# Interface mutations in a minibinder against an FAD/NAD(P)-binding protein

The target was an FAD/NAD(P)-binding domain-containing protein from Oxalobacteraceae.

Target sequence: MEQAEPLDCVVVGAGAAGLTCAIYLARFRRRIAVIDSGASRLLSIPTSHNYPGFAGGIHGDDILQRLRAQATHYGIGVTAGVAEHIERCDDGCFAVTVDRAQWRTRTVILATGVLDVEPTLPDVKRAVAQGCVRYCPICDGYEAIDKKIAVLGRDKSGLAESLFLNHFTADVSLFALHGELRMTDEDRARLARSSVRAVPHTVARLTFDERGAMTVWLDNGQFEHFDVVYVALGTLVNSGLAQMLGASCTDNGELLVDSHQQTSVDGLYAAGDIVAGLNQITVAMGQAAIAATAVHNRLRG

Starting binder sequence: MTEEEIRARLARLRRNRALYRKILAESETDNAMLNAWFARVAPPMKDASKAKKRRVLKYLLNQAEVHIVHYEARL

Folding the sequences together gives this model.
């Protein structure tokens, strides 16, 4: 388009937060675009049991399909693409670069989420789909009741997840991936008050067999079988576009936002796992509702 | 998406990955490329510390690598 009035908002990311933003903004009659790479974390959720409204749980892909159908009902399509660059224009708008095209917009909502740091496991997608490798004890710790659990950790993150999971099962073993767990004296005291077993050997590799058995192989040649392996290796926050605009973030790259989901960059908003806070679908949707409403009110004057 | 569209996106992502790797590697001993790149493409960051500029580039590199894996799986 050689000559176009700027959009009201470009939403980057089409997971739970991004599509919720789009639905709200479309119902506010705003002119928007939604851009997504197709790497939504929802596609990796086998079943969510803590997403409200579905007593038997719901597959992450089904959540995504329902949100897309709702957005389509209001005439909003998802443009496949990678948002590679965002710059502030002289007139106060943003220019979002997708492939070779630019989208001019008055506001931007970033809903690009996070990426879980994955262990080396040849069949990891099948292991995740079968619930044998998990990343989120808040999401599915209930489904670990009375199971034999391994936690793969580094530093304090593995201990925290192990202690959380110990609420659901006494059979929790904490392993270091790449070296040793670094624990303070307080950490060791917390561990001693639990039934969590800290294994003093480094994990050499993981395997997942045809029957769904997870095996942790140690650097001393020993191995142990587990029902579930929880991966506590951290996340990569997809906030680079905001950081290039000078947005404030935590040391881990999570965006800092105000009560209206605006970043430290005027007219740049964020919602979902990209934002510092609790990484849950329901939180992401709530933040999206707040961000979309704030954008609408901003544009009303 | 067509296979042609996927391959075009991969080519762009791979060029960006290579650029980010080069800037990061050179910044271990010489900051000229790092500083010039940020001054041109991210003016709000031009006066940021070396550590902050490198952290942002590492995030961009990681994001490019994720997208490359995603699009490679679709070929």
């Amino acid at each position: 388009m050689e000559q176009a009035e700027p959009l009201d908002c470009v939403v980057v990311g089409a997971g739970a937060a991004g599509l919720t933003c789009a639905i709200y903004l479309a119902r506010f009659r705003r002119r928007i675009a939604v851009i997504d790479s197709g790497a939504s974390r929802l596609l990796s959720i086998p079943t969510s049991h803590n997403y409200p409204g579905f007593a038997g749980g719901i597959h992450g892909d089904d959540i995504l399909q329902r949100l897309r159908a709702q957005a389509t009902h209001y005439g909003i399509g998802v443009t496949a693409g990678v948002a590679e660059h965002i710059e502030r224009c002289d007139d106060g708008c943003f220019a979002v670069t997708v492939d070779r095209a630019q989208w001019r917009t008055r506001t931007v909502i970033l809903a690009t989420g996070v990426l879980d740091v994955e262990p080396t496991l040849p069949d990891v997608k099948r292991a995740v789909a079968q619930g044998c490798v998990r990343y989120c004890p808040i999401c599915d710790g209930y489904e670990a009741i009375d199971k034999k659990i391994a936690v793969l950790g580094r530093d304090k993150s593995g201990l925290a997840e192990s202690l959380f999971l110990n609420h659901f099962t006494a059979d929790v073993s904490l392993f270091a991936l790449h070296g040793e767990l670094r624990m303070t004296d307080e950490d060791r005291a917390r561990l001693a008050r639990s039934s969590v077993r800290a294994v003093p050997h480094t994990v050499a590799r993981l395997t997942f067999d045809e029957r769904g058995a997870m095996t942790v192989w140690l650097d001393n040649g020993q191995f142990e079988h587990f029902d579930v392996v929880y991966v506590a290796l951290g996340t990569l926050v997809n906030s680079g576009l905001a950081q290039m605009l000078g947005a404030s973030c935590t040391d881990n790259g999570e965006l800092l936002v105000d009560s209206h989901q605006q970043t430290s960059v005027d007219g740049l908003y964020a919602a979902g796992d990209i934002v510092a806070g609790l990484n849950q679908i329901t939180v992401a949707m709530g933040q999206a509702a707040i961000a979309a409403t704030a954008v609408h009110n901003r544009l009303r004057g | 998406m067509t296979e042609e569209e996927i391959r075009a996106r991969l080519a762009r992502l791979r060029r960006n990955r290579a650029l980010y790797r080069k800037i990061l590697a050179e910044s271990e001993t010489d900051n000229a490329m790092l500083n010039a790149w940020f001054a041109r493409v991210a003016p709000p960051m031009k006066d940021a510390s070396k550590a902050k500029k490198r952290r942002v580039l590492k995030y961009l590199l990681n994001q490019a690598e994720v997208h490359i894996v995603h699009y490679e799986a679709r070929l």

All structures and binding outcomes were computed predictions, not measurements.

## Helix 1, the loop and helix 3

In trial 1, engineering Arg9Gln/Ala42Leu into the starting binder, the first reference, gave a far looser predicted partner for the target. Arg9, in binder helix 1, had formed a salt bridge with target Asp99 and a hydrogen bond to the backbone of target Ala80. Ala42, in a binder loop, had rested against target Met244. The variant could not be placed reliably on the target, and the effects of the two mutations could not be separated.

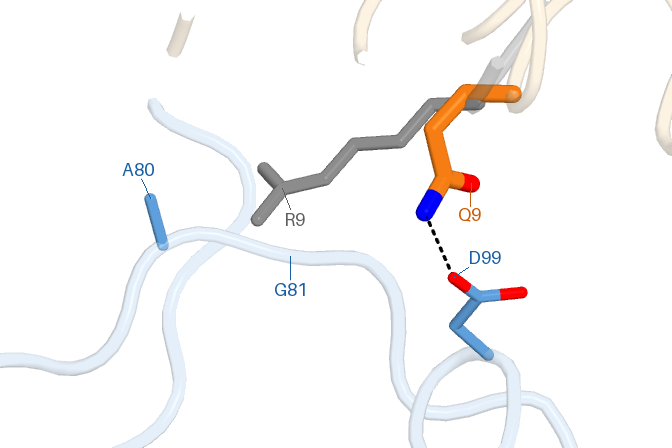
Arg9Gln is shown with target Ala80, Gly81 and Asp99, with the old side chain in gray, the new one in orange and target residues in blue. The close-ups each come from a single predicted structure, whose polar contacts are dashed; the text follows the consensus of the predictions, so the two can differ.

After Asn62Tyr in trial 2, the binder was predicted to hold the target more tightly than the reference did. Both side chains at this helix 3 position lay against target Leu236, but an aromatic ring probably suited that nonpolar surface better than a small amide. The binder also shifted, bringing its Tyr59 and Gln63 onto Leu236. Binder Tyr59 exchanged hydrogen bonds to the target backbone at Asn252 and Gly253 for one at Val237, and binder Arg9 lost its salt bridge. This variant became the reference.

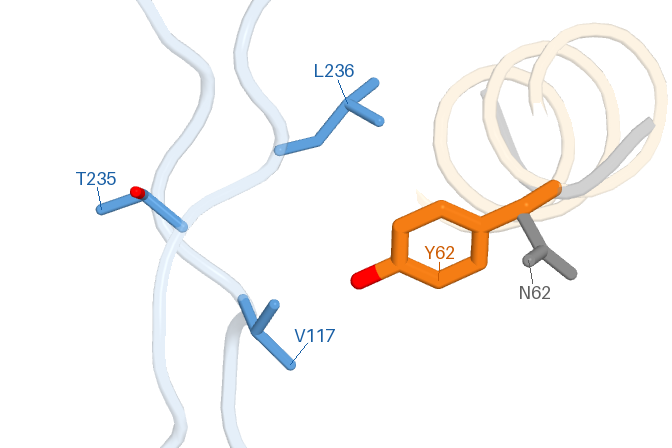
Asn62Tyr is shown with target Val117, Thr235 and Leu236, with the old binder laid onto the new pose.

In trial 3, the model estimated that Arg21Leu/Lys52Gln greatly diminished binding. Neither Arg21 in binder helix 1 nor Lys52 in helix 3 had made a stable target contact. Leu21 made none either, and Gln52 only grazed target Gln243 and Cys249. As the pose moved, binder Arg9 regained its salt bridge, but packing was lost at target Val82, Glu84 and Gln243. Contacts at the mutated sites did not explain the decline, and neither mutation was kept.

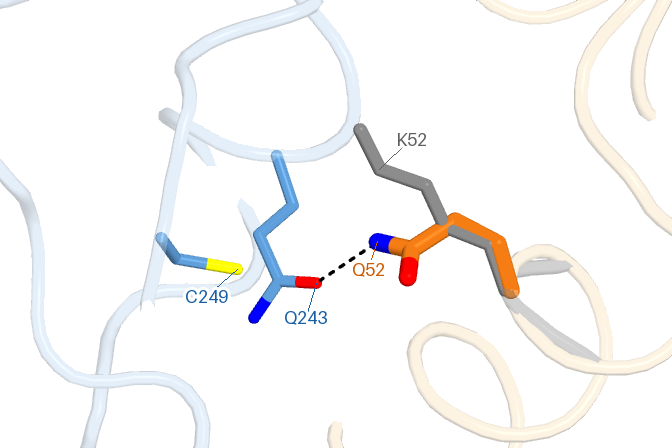
Lys52Gln is shown with target Gln243 and Cys249, with the old binder laid onto the new pose.

With Val69Ala built into helix 3 in trial 4, the target was expected to find the binder a much looser partner. Neither valine nor alanine consistently touched the target, so direct contacts offered no explanation. The pose shifted, and the losses included a hydrogen bond from the backbone of binder Val41 to target His85. Valine may have supported the binder's own fold, and it was retained.

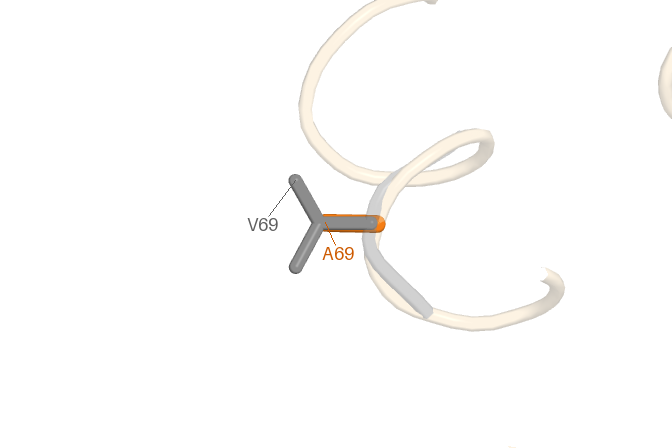
Val69Ala is shown with the old binder laid onto the new pose and no target residue near enough to draw.

## Charged and polar side chains of helices 1 and 3

After Arg12Glu in trial 5, the modelled binder held on more loosely than the reference. Arg12, in binder helix 1, had lain against target Glu84 and formed a salt bridge with it. Glutamate put a negative charge beside that same acid, probably turning attraction into repulsion. Binder Trp37 also lost contact with target Met244.

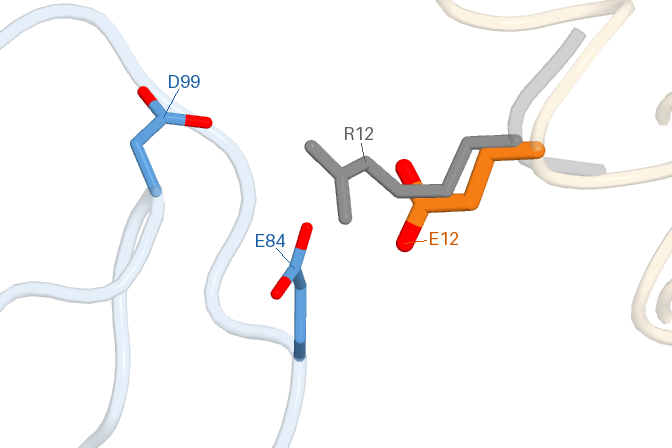
Arg12Glu is shown with target Glu84 and Asp99.

The model estimated in trial 6 that His67Ser sharply reduced binding. From binder helix 3, His67 had packed against target Leu115 and Leu236 while hydrogen bonding to target Asn238. Serine scarcely reached the leucines and made no such bond. Although polar, it appeared too short to fill either role of the ring.

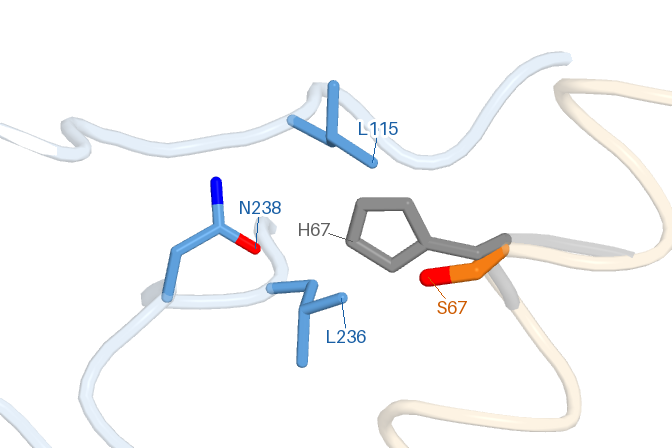
His67Ser is shown with target Leu115, Leu236 and Asn238.

Introduced alone in trial 7, Arg9Gln made the binder a looser predicted partner. In the reference, binder Arg9 rested on target Val82, whereas glutamine only brushed target Gly81 and Val82, suggesting that arginine's reach mattered. The pose also shifted, and binder Gln63 lost its contacts with target Leu236 and Gly240. Because the reference had changed since trial 1, this result did not establish what Ala42Leu had contributed there.

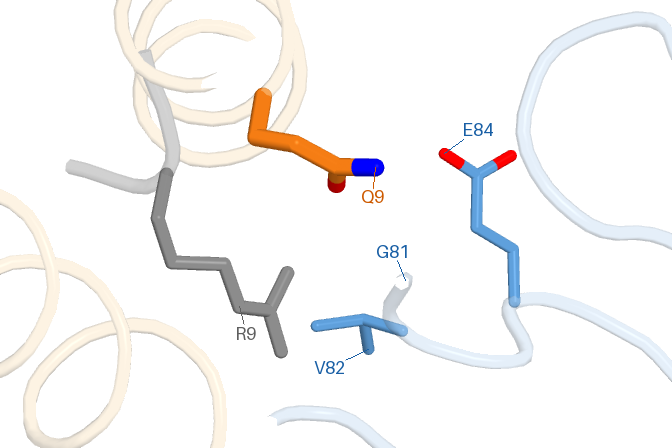
Arg9Gln is shown with target Gly81, Val82 and Glu84.

## Helix 3 along target Leu236 to Met244

After Gln63Asp in trial 8, the binder's computed grip was far looser than that of the reference. Binder Gln63 had contacted target Leu236 and hydrogen bonded to the backbone of target Gly240. Aspartate kept the leucine contact but lost the bond, plausibly because it is one methylene group shorter. The hydrogen bond between binder Val41 and target His85 also disappeared.

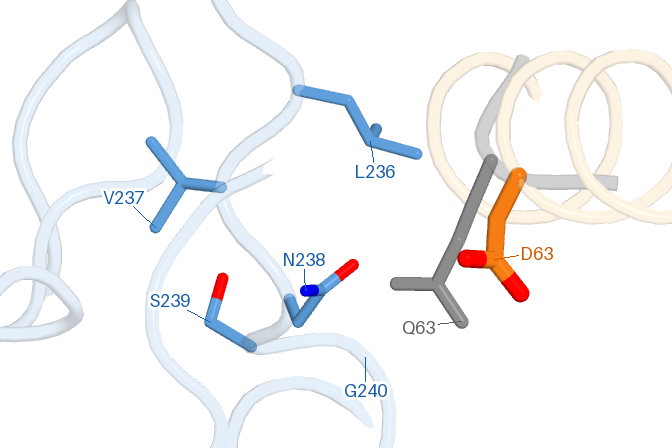
Gln63Asp is shown with target Leu236, Val237, Asn238, Ser239 and Gly240.

For trial 9, the model estimated that Leu60Ala left binding about the same. Binder Leu60 had covered target Gly240 and Met244, while alanine only skimmed Met244. Other contacts were lost too, but binder Phe38 now met target Met244 and binder Arg40 formed a salt bridge with target Glu87, which may have compensated. The Asn62Tyr variant remained the reference.

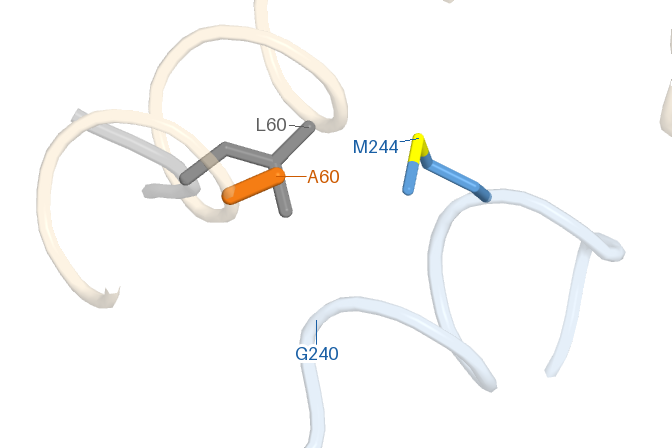
Leu60Ala is shown with target Gly240 and Met244.

Engineering Gln63Glu into the binder in trial 10 gave the target a tighter predicted partner. Glutamate matches glutamine in length, and it preserved both the contact with target Leu236 and the hydrogen bond to the target backbone at Gly240. The contrast with aspartate suggested that a negative charge was acceptable here given enough reach, although the unchanged contacts did not explain the gain. The Asn62Tyr/Gln63Glu variant became the reference.

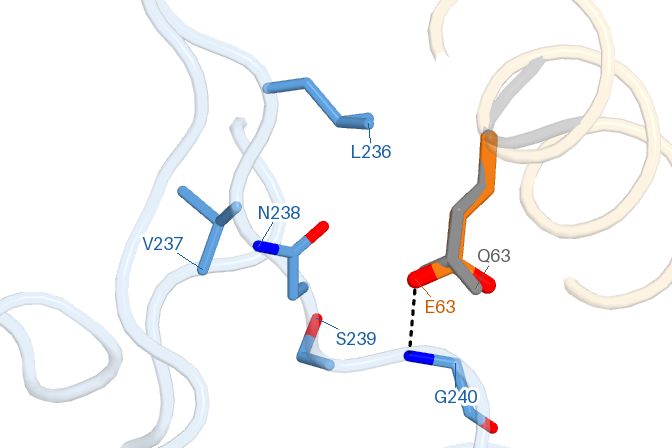
Gln63Glu is shown with target Leu236, Val237, Asn238, Ser239 and Gly240.

After His67Thr in trial 11, the binder was predicted to hold on more loosely than the new reference. Like serine, threonine made only glancing contact with target Leu115 and Leu236 and lost the hydrogen bond to target Asn238. Binder Arg12 also lost a salt bridge with target Asp99. Both replacements suggested that this site needed more than a small hydroxyl-bearing side chain.

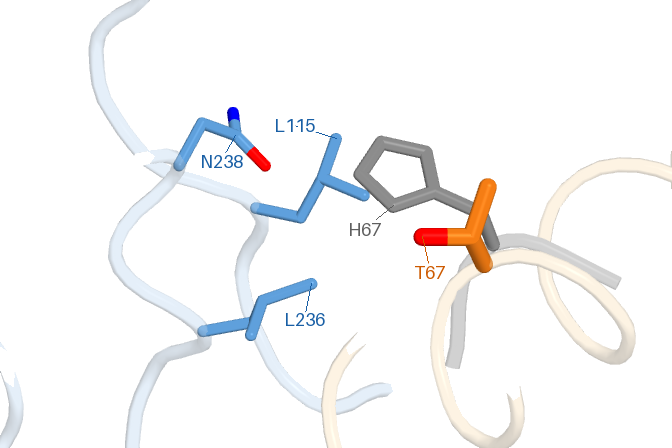
His67Thr is shown with target Leu115, Leu236 and Asn238.

## The loop and the ends of helices 2 and 3

In trial 12, the model estimated that Met45Leu/His70Tyr boosted binding. In the binder loop, Leu45 kept methionine's contact with target Met244 and added target Gly246. In helix 3, Tyr70 kept histidine's contact with target Leu115 and added target Ala39. Binder Arg9 also settled against target Ser37. Broader packing plausibly accounted for the gain, though neither mutation could be credited alone. Both were carried into the reference.

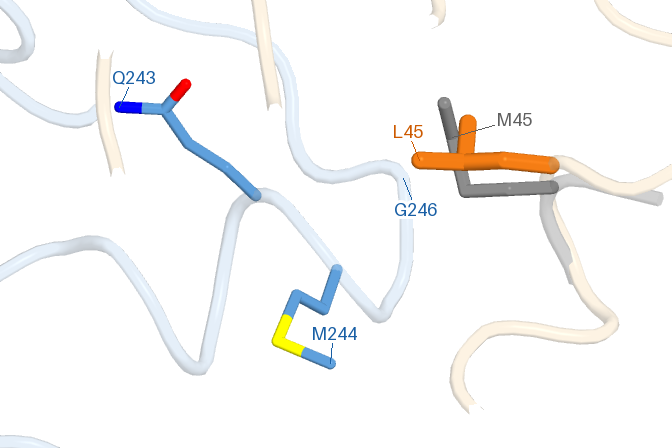
Met45Leu is shown with target Gln243, Met244 and Gly246.

With Arg40Lys/Val41Tyr built into helix 2 in trial 13, the binder was expected to be an essentially unchanged partner. Neither arginine nor lysine at binder position 40 engaged the target steadily. Tyr41 lost valine's contact with target Met244 but kept the hydrogen bond to target His85, which came from the binder's backbone. Binder Trp37 gained contact with Met244, perhaps offsetting the loss. The pair was not adopted.

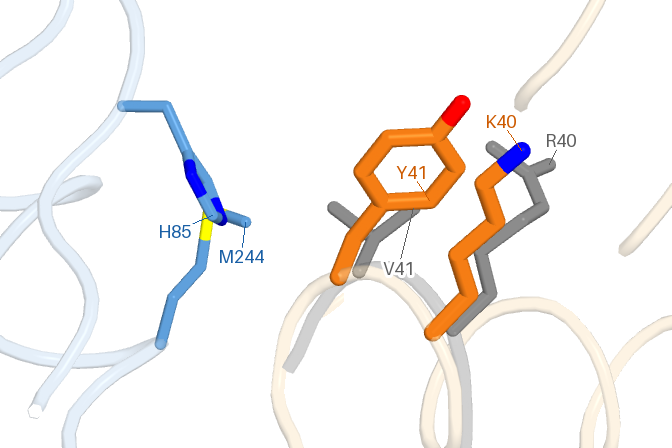
Arg40Lys/Val41Tyr is shown with target His85 and Met244.

After Leu45Ser in trial 14, the modelled binder held the target more loosely than the reference did. Serine formed a hydrogen bond to the backbone of target Met244 but gave up leucine's packing against target Met244 and Gly246. The new bond apparently did not repay the lost nonpolar contact, and leucine was retained.

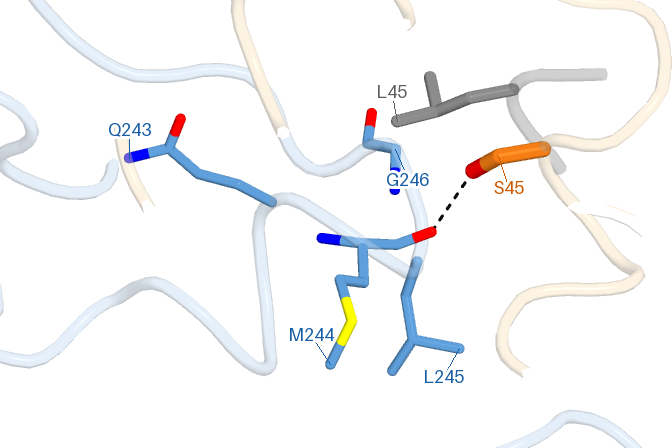
Leu45Ser is shown with target Gln243, Met244, Leu245 and Gly246.

## The whole interface

The best design carried Met45Leu/Asn62Tyr/Gln63Glu/His70Tyr. It was predicted to bind far better than the starting binder, and its interface was modelled with confidence.

Final binder sequence: MTEEEIRARLARLRRNRALYRKILAESETDNAMLNAWFARVAPPLKDASKAKKRRVLKYLLYEAEVHIVYYEARL

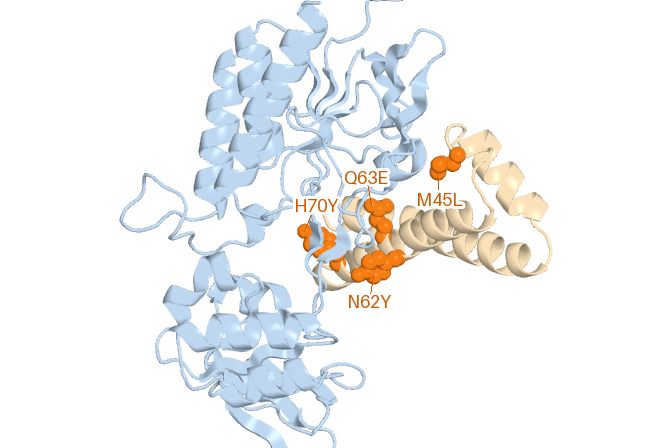
The final complex is shown with the target in pale blue, the binder in pale orange and side chains that differ from the start as orange spheres.

The predictions favored a binder whose helix 3 covered target Leu115 and Leu236 while hydrogen bonding nearby. On the binder, this meant an aromatic ring at position 62, glutamate at 63 to reach target Gly240, and histidine at 67 to reach target Asn238. Binder Tyr59, never varied, added packing and a bond to the backbone of target Val237. Leucine at binder position 45 and tyrosine at 70 were favored as a pair, with the leucine joining a nonpolar cluster around target Met244. In helix 1, arginine was preferred at position 9, reaching target Ser37 and Val82, and at 12, pairing with target Glu84 and Asp99.

The predictions disfavored an acid at binder position 12 and the shorter polar replacements at 9, 45, 63 and 67. Leu60Ala and Arg40Lys/Val41Tyr were tolerated without benefit. Val69Ala and Arg21Leu/Lys52Gln carried large predicted costs, so a lack of steady target contact did not make a position safe to change.